# Minibinder design against a Chloroflexota alkyl hydroperoxide reductase subunit C/thiol specific antioxidant domain-containing protein

Target sequence: MRYENKPSALPEPLPYGRVAPDFRLQSLSGAFYSREQFRGKQALVLLFLQQAENTAIALLRELAQLWPEFIEINANILAIFDSTAALSADLRDLPFPLLADSENRAWLSYTHQPTRGAALFVLDTYGAPSAQRLVPSAADLPSAEDILDRVRYTQYRCSA

Starting binder: SLEEEIIEEKGEDAGYILETALELVKVFTDKQLKAWFKAYNFSEEEADIYIKKFKKLIEKLEQ

Predicted structure:
Amino acid sequence: MRYENKPSALPEPLPYGRVAPDFRLQSLSGAFYSREQFRGKQALVLLFLQQAENTAIALLRELAQLWPEFIEINANILAIFDSTAALSADLRDLPFPLLADSENRAWLSYTHQPTRGAALFVLDTYGAPSAQRLVPSAADLPSAEDILDRVRYTQYRCSA
Amino acid sequence: SLEEEIIEEKGEDAGYILETALELVKVFTDKQLKAWFKAYNFSEEEADIYIKKFKKLIEKLEQ
């Protein structure tokens, strides 16, 4: 038996071309959000974050500055933190939902990693991954402009 | 077989579920693996059953 306490060696966390796992997560406002509610309607940026530390906050603020461009290309953003304690009141003014991933359920199903890090997923309007990236922390995530460019490519392929 | 049981329940996703679960049993705790199965619409009871079956399968494959 190959028993290790290391992350999975799978080539990608999720297979391209298949609908990503669903989730149902609660936001700061108490509203619930699922991946399924966006399927058939919008592309979806999922940002898995550990805590609202400075680099994560900076990325979310930059995404908020680009928010009109995400809306223009029919995309939404969900910031998914490891707990409600990670959701700070300083982030209530963001134009997109901040969700708590209790017990890391969405993290585990998306990343196949036993330990929380950070991750980006871009889902197309069919709910399938079009881009995904696992990193140790928010500091290693693509820039807000790179994320927007990836969503533009995703939506261009669907509409062109 | 275990693959046939998954095919009956999950159809096209059966191969992915089988291959992925075999890797995850090696690195996830039982709590984490149960959460994973539930994300693929297994009930808690089903997840507990399949976790045991996958662990037995790995024991056989490594003999």

Every structure and every effect on binding described here comes from computation, not experiment.

## 1. F28->K

Is the F28->K variant predicted to be a stronger binder?

Result: No, it is predicted to be far weaker. F28, in a binder loop, rests against the target's L108, H112, Q113 and P114. With lysine there, no reliable complex emerges. A flexible, charged side chain is probably a poor replacement for a flat ring on this partly nonpolar patch. The starting design remains the running best.

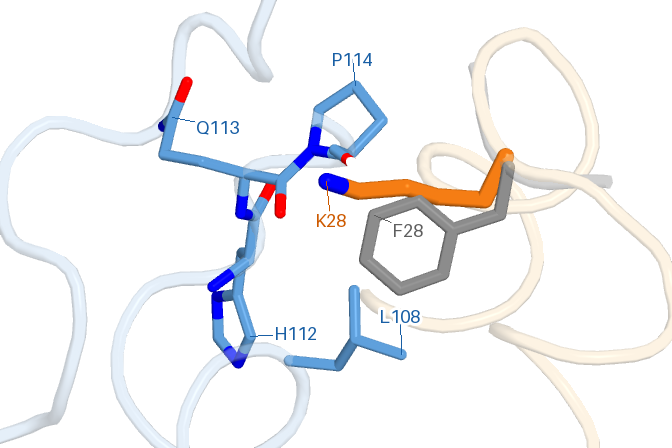
F28->K is overlaid on the earlier pose, with the old side chain gray, the new one orange, and target L108, H112, Q113 and P114 blue. In every panel, a dashed line is a polar contact in that particular model; the text follows the consensus of the predictions, so the two can differ.

## 2. A35->F

Suppose A35->F were introduced into the binder. What would happen to its predicted binding?

Result: It would likely improve. A35, in the binder's third helix, only grazes target R105 and L108. Phenylalanine lies against both and reaches E103 too, probably covering leucine and the nonpolar stems of the charged residues. This variant becomes the running best.

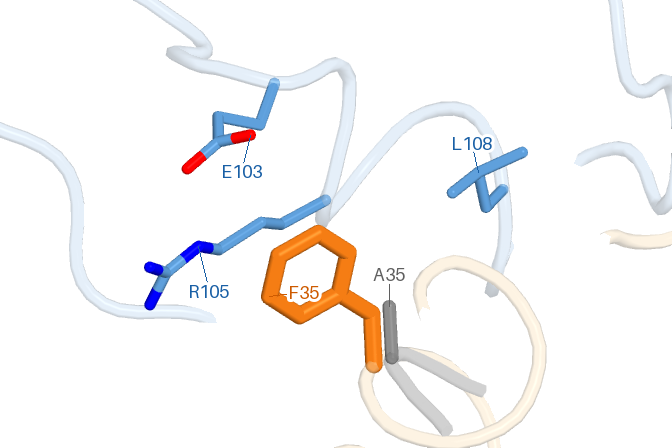
A35->F is shown with target E103, R105 and L108.

## 3. G15->E and L22->Y

Is the variant with G15->E and L22->Y a poorer binder than the running best?

Result: No, it is predicted to be better. Both positions lie in the binder's second helix, and neither holds a steady target contact before or after. Elsewhere, binder W36 gains packing against target H112, binder Y16 loses its hydrogen bond to H112, and binder K38 comes near the like-charged target R105.

These shifts do not clearly explain the gain. Replacing glycine may steady the helix, but the two substitutions cannot be judged separately. Both are carried forward.

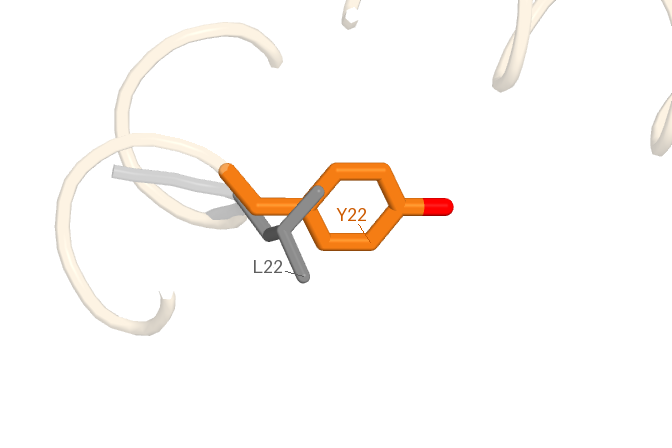
L22->Y is shown, with no target residue near enough to draw.

## 4. Q32->E and F35->D

Gain, loss or no change from Q32->E with F35->D?

Result: A large predicted loss. In the binder's third helix, Q32 lies against target L108 and P114 and hydrogen-bonds to the P114 backbone, while F35 covers E103, R105 and L108. The variant has no dependable binding mode. Glutamate lacks glutamine's hydrogen-bond donor and aspartate lacks the ring, so either could be responsible. Neither is kept.

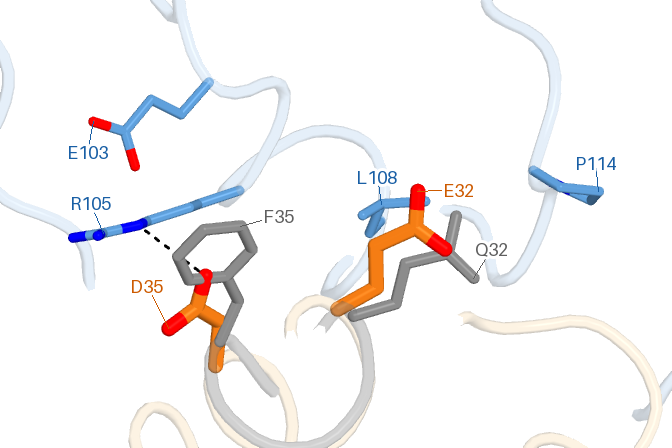
F35->D and Q32->E are shown with target E103, R105, L108 and P114.

## 5. L24->E

Does L24->E hurt binding?

Result: Yes, the prediction is much worse. L24, in the binder's second helix, nestles against target P11 and H112. With glutamate, the binder cannot be placed with confidence, probably because burying a charge here is costly. Leucine stays.

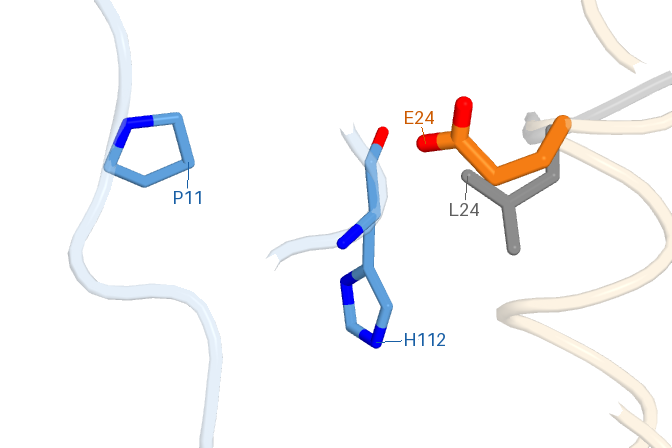
L24->E is shown with target P11 and H112.

## 6. K31->M

Is the K31->M variant a stronger binder?

Result: No, it is predicted to be weaker. K31, in the binder's third helix, forms a salt bridge with target E103, whereas uncharged methionine makes no lasting contact. The binder picks up a backbone hydrogen bond from E12 to target R18, and its Y16 and T20 engage target H112, but these apparently do not repay the lost charge pair. Lysine stays.

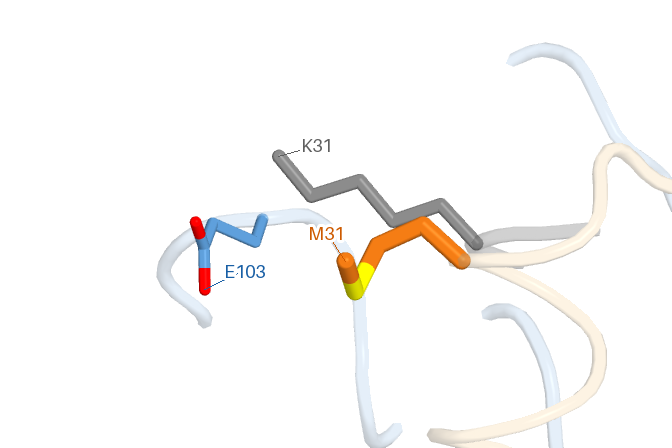
K31->M is shown with target E103.

## 7. Q32->I and W36->S

Suppose Q32->I and W36->S were introduced together. What would happen to binding?

Result: It is expected to weaken sharply. Binder Q32 contacts target L108 and P114, while W36, one turn along the third helix, lies against target S109 and H112 and hydrogen-bonds to the histidine. No credible complex remains in the variant. Isoleucine cannot make the glutamine's hydrogen bond, and serine gives up most of tryptophan's surface, though their shares of the loss are unknown. Both are discarded.

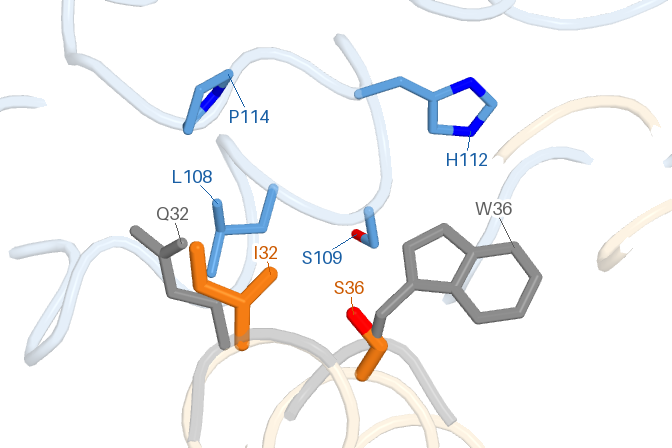
W36->S and Q32->I are overlaid on the earlier pose, with target L108, S109, H112 and P114.

## 8. K31->L and F35->Q

Is the variant with K31->L and F35->Q a poorer binder than the running best?

Result: Yes, far poorer in the prediction. Leucine at binder position 31 loses the salt bridge to target E103, as methionine did. Glutamine at 35 touches and hydrogen-bonds to target R105 but gives up the ring's packing on E103 and L108. Both losses plausibly contribute, and neither substitution is kept.

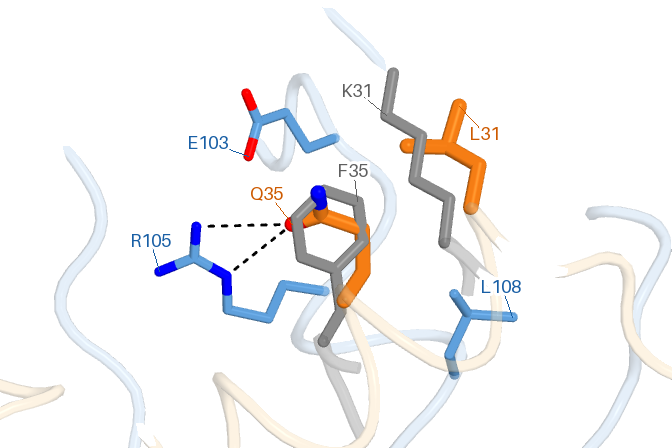
F35->Q and K31->L are shown with target E103, R105 and L108.

## 9. F35->E

Gain, loss or no change from F35->E?

Result: A large computed loss. Glutamate lies against target R105 and forms a salt bridge with it, yet abandons E103 and L108. This single substitution suggests that broad nonpolar coverage is worth more here than a charge pair. The nearby negative charge of target E103 may add to the cost. Phenylalanine stays.

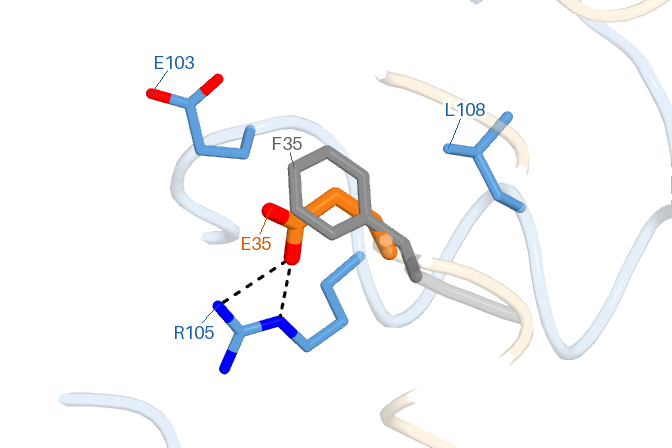
F35->E is shown with target E103, R105 and L108.

## 10. K38->L

Does K38->L hurt binding?

Result: No, it is predicted to help. K38, in the binder's third helix, holds a positive charge close to target R105. Leucine only brushes that arginine, so relief of repulsion is a likelier explanation than new packing.

Binder E12 also gains a backbone hydrogen bond to target R18, and binder Y16 and T20 engage target H112, while binder W36 loses its packing on target S109. This variant becomes the running best.

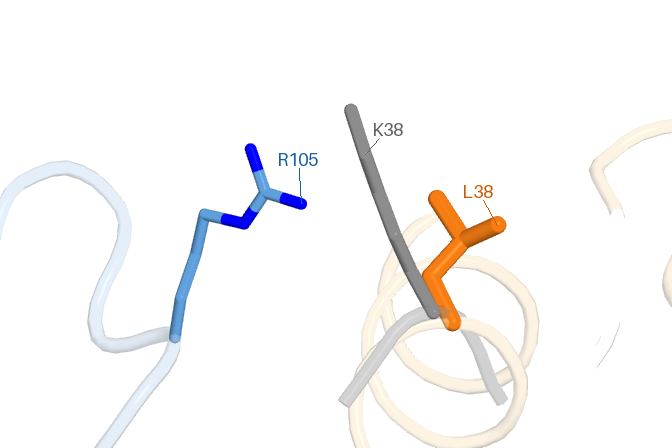
K38->L is shown with target R105.

## 11. F28->K

Is the F28->K variant a stronger binder when built on the present running best?

Result: No, it is again predicted to be far weaker. The binder's ring still sits against target L108, H112, Q113 and P114, and lysine again leaves no reliable complex. The gains made elsewhere apparently cannot compensate, so F28 stays.

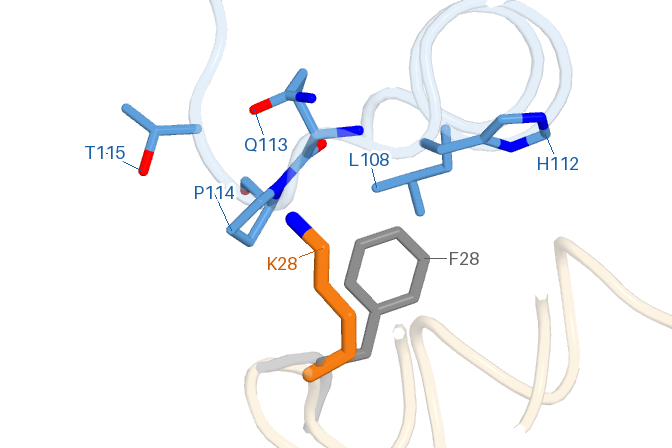
F28->K is overlaid on the earlier pose, with target L108, H112, Q113, P114 and T115.

## 12. W36->Y

Suppose W36->Y were introduced into the binder. What would happen to its binding?

Result: It is expected to weaken greatly. Tryptophan both packs against and hydrogen-bonds to target H112, and tyrosine preserves only the packing. Binder Y16 also loses its hydrogen bond to H112, and binder Y40 lets go of target S109, while a backbone hydrogen bond appears between binder A39 and target D22. The indole's shape and donor position seem to support several neighboring contacts. Tryptophan stays.

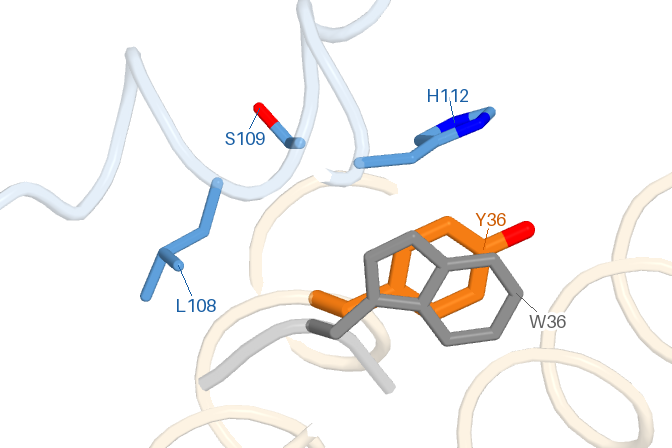
W36->Y is shown with target L108, S109 and H112.

## 13. L24->V

Is the L24->V variant a poorer binder than the running best?

Result: No, it is predicted to bind better. Both side chains rest against target H112, so the contacts do not explain the gain. Valine may simply fit more comfortably while remaining nonpolar, unlike the earlier glutamate. This variant becomes the running best.

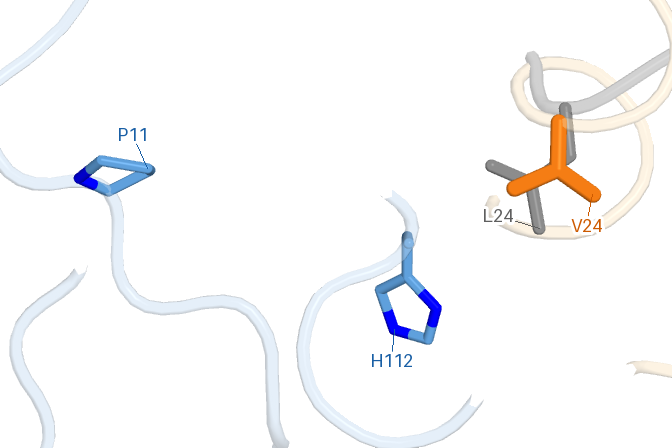
L24->V is shown with target P11 and H112.

## 14. Y40->L

Gain, loss or no change from Y40->L?

Result: A large predicted loss. Y40, in the binder's third helix, lies against target P21, S109 and H112 and hydrogen-bonds to the S109 backbone. Leucine keeps no steady contact, probably because it lacks both the reach and the hydroxyl. Binder Y16 gains packing on target H112 but loses a hydrogen bond to the target's P13 backbone. Tyrosine stays.

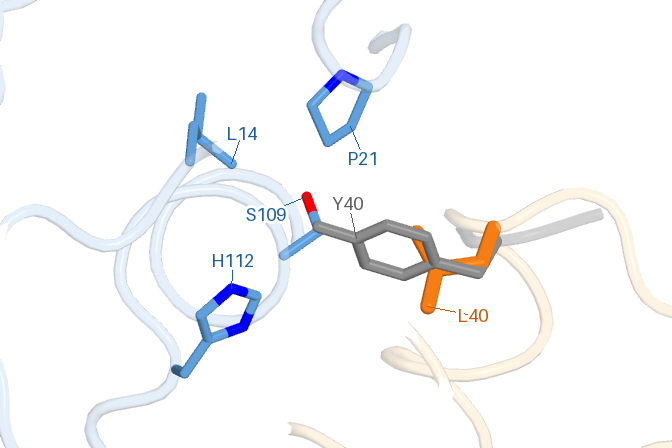
Y40->L is shown with target L14, P21, S109 and H112.

## 15. Y16->V

Does Y16->V hurt binding?

Result: Yes, binding is predicted to weaken. Y16, in the binder's second helix, rests on target P15 and hydrogen-bonds to H112 and the P13 backbone. Valine retains only the P15 contact, which suggests that tyrosine's polar links add something beyond its packing. Tyrosine stays.

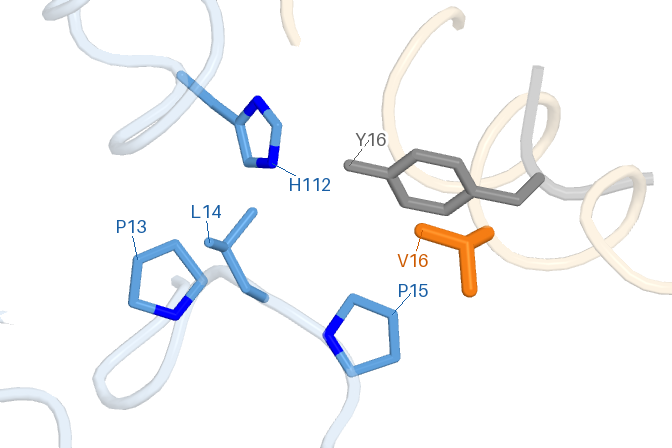
Y16->V is shown with target P13, L14, P15 and H112.

## 16. V24->L and F35->Q

Is the variant with V24->L and F35->Q a stronger binder?

Result: No, it is modelled as weaker. Leucine keeps the contact with target H112 but reverses an earlier favorable substitution. Glutamine hydrogen-bonds to target E103 and R105 and still lies against R105, but leaves L108.

The binder also shifts. Its W36 gains target S109, and its L38 and A39 settle against target R105, while its E12, Y16 and V27 lose contacts with target R18, P13 and P114, respectively. Either substitution could contribute, and neither is kept.

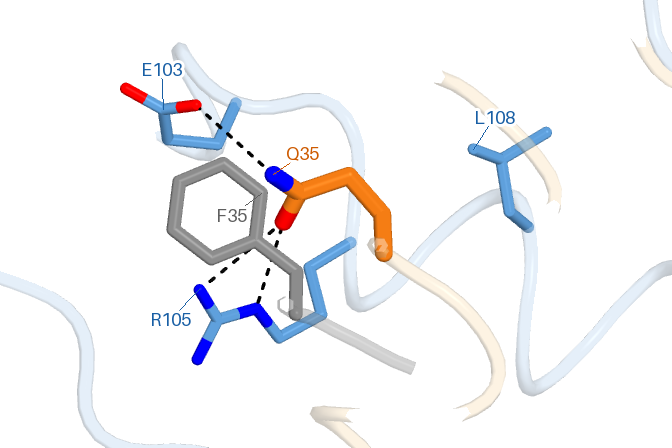
F35->Q is shown with target E103, R105 and L108.

## 17. V27->I and F28->P

Suppose V27->I and F28->P were introduced together. What would happen to binding?

Result: It is predicted to weaken severely. V27, at the end of the binder's second helix, touches target P114, beside the patch that F28 covers. The variant yields no trustworthy binding mode. Proline removes the aromatic ring and constrains the loop, making it the likelier cause, but isoleucine is not tested alone. Both are discarded.

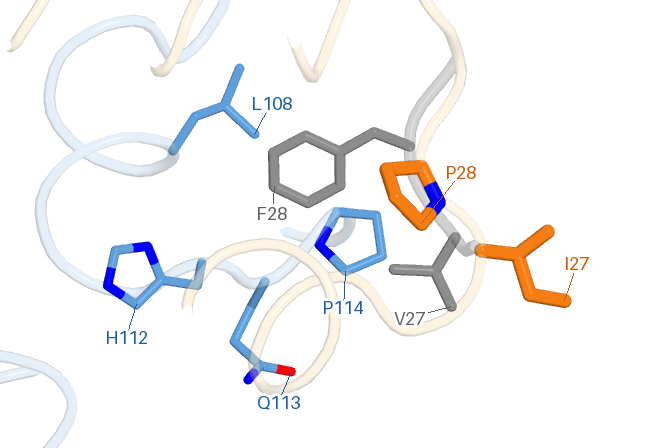
F28->P and V27->I are overlaid on the earlier pose, with target L108, H112, Q113 and P114.

## 18. F28->W

Is the F28->W variant a poorer binder than the running best?

Result: Yes, much poorer in the prediction. Phenylalanine's seat against target L108, H112, Q113 and P114 gives way to no reliable complex. Tryptophan is aromatic too, so the site probably selects for size and shape as well as chemistry. Phenylalanine stays.

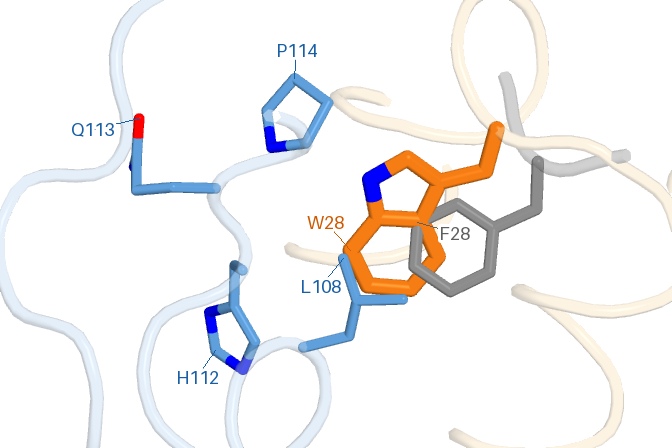
F28->W is shown with target L108, H112, Q113 and P114.

## What the predictions favor

The best design overall is variant 13, which carries G15->E, L22->Y, L24->V, A35->F and K38->L. It is predicted to bind far better than the starting design, with a confidently modelled interface.

Final binder: SLEEEIIEEKGEDAEYILETAYEVVKVFTDKQLKFWFLAYNFSEEEADIYIKKFKKLIEKLEQ

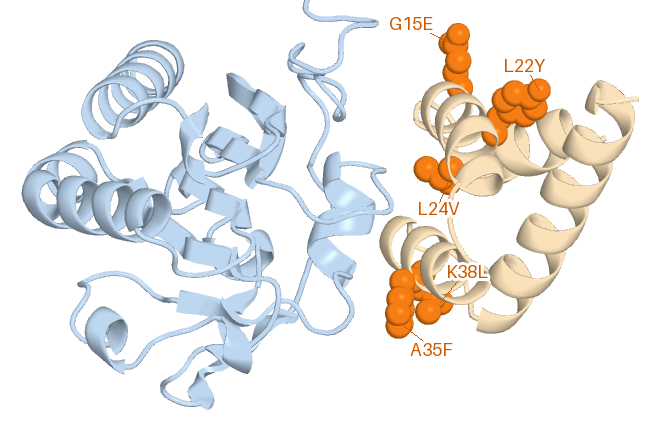
The final complex shows the target in pale blue and the binder in pale orange, with side chains that differ from the start as orange spheres.

The predictions favor a binder that surrounds target H112 and covers nearby L108 and P114. On the binder, this calls for phenylalanine at 28, tryptophan at 36 and a compact nonpolar residue at 24. Tyrosines at 16 and 40 combine packing with hydrogen bonds to the target backbone. Binder Q32 also hydrogen-bonds to the target backbone, though it is never varied alone, and the contacts of binder E12 and D13 with target R18 are untested.

Around target E103 and R105, the models prefer a binder with lysine at 31 for a salt bridge, phenylalanine at 35 for coverage, and an uncharged leucine at 38. They disfavor charge at 24 or 28, a bulkier ring at 28, smaller side chains at 16, 36 or 40, and trading the ring at 35 for polar contacts, even a salt bridge.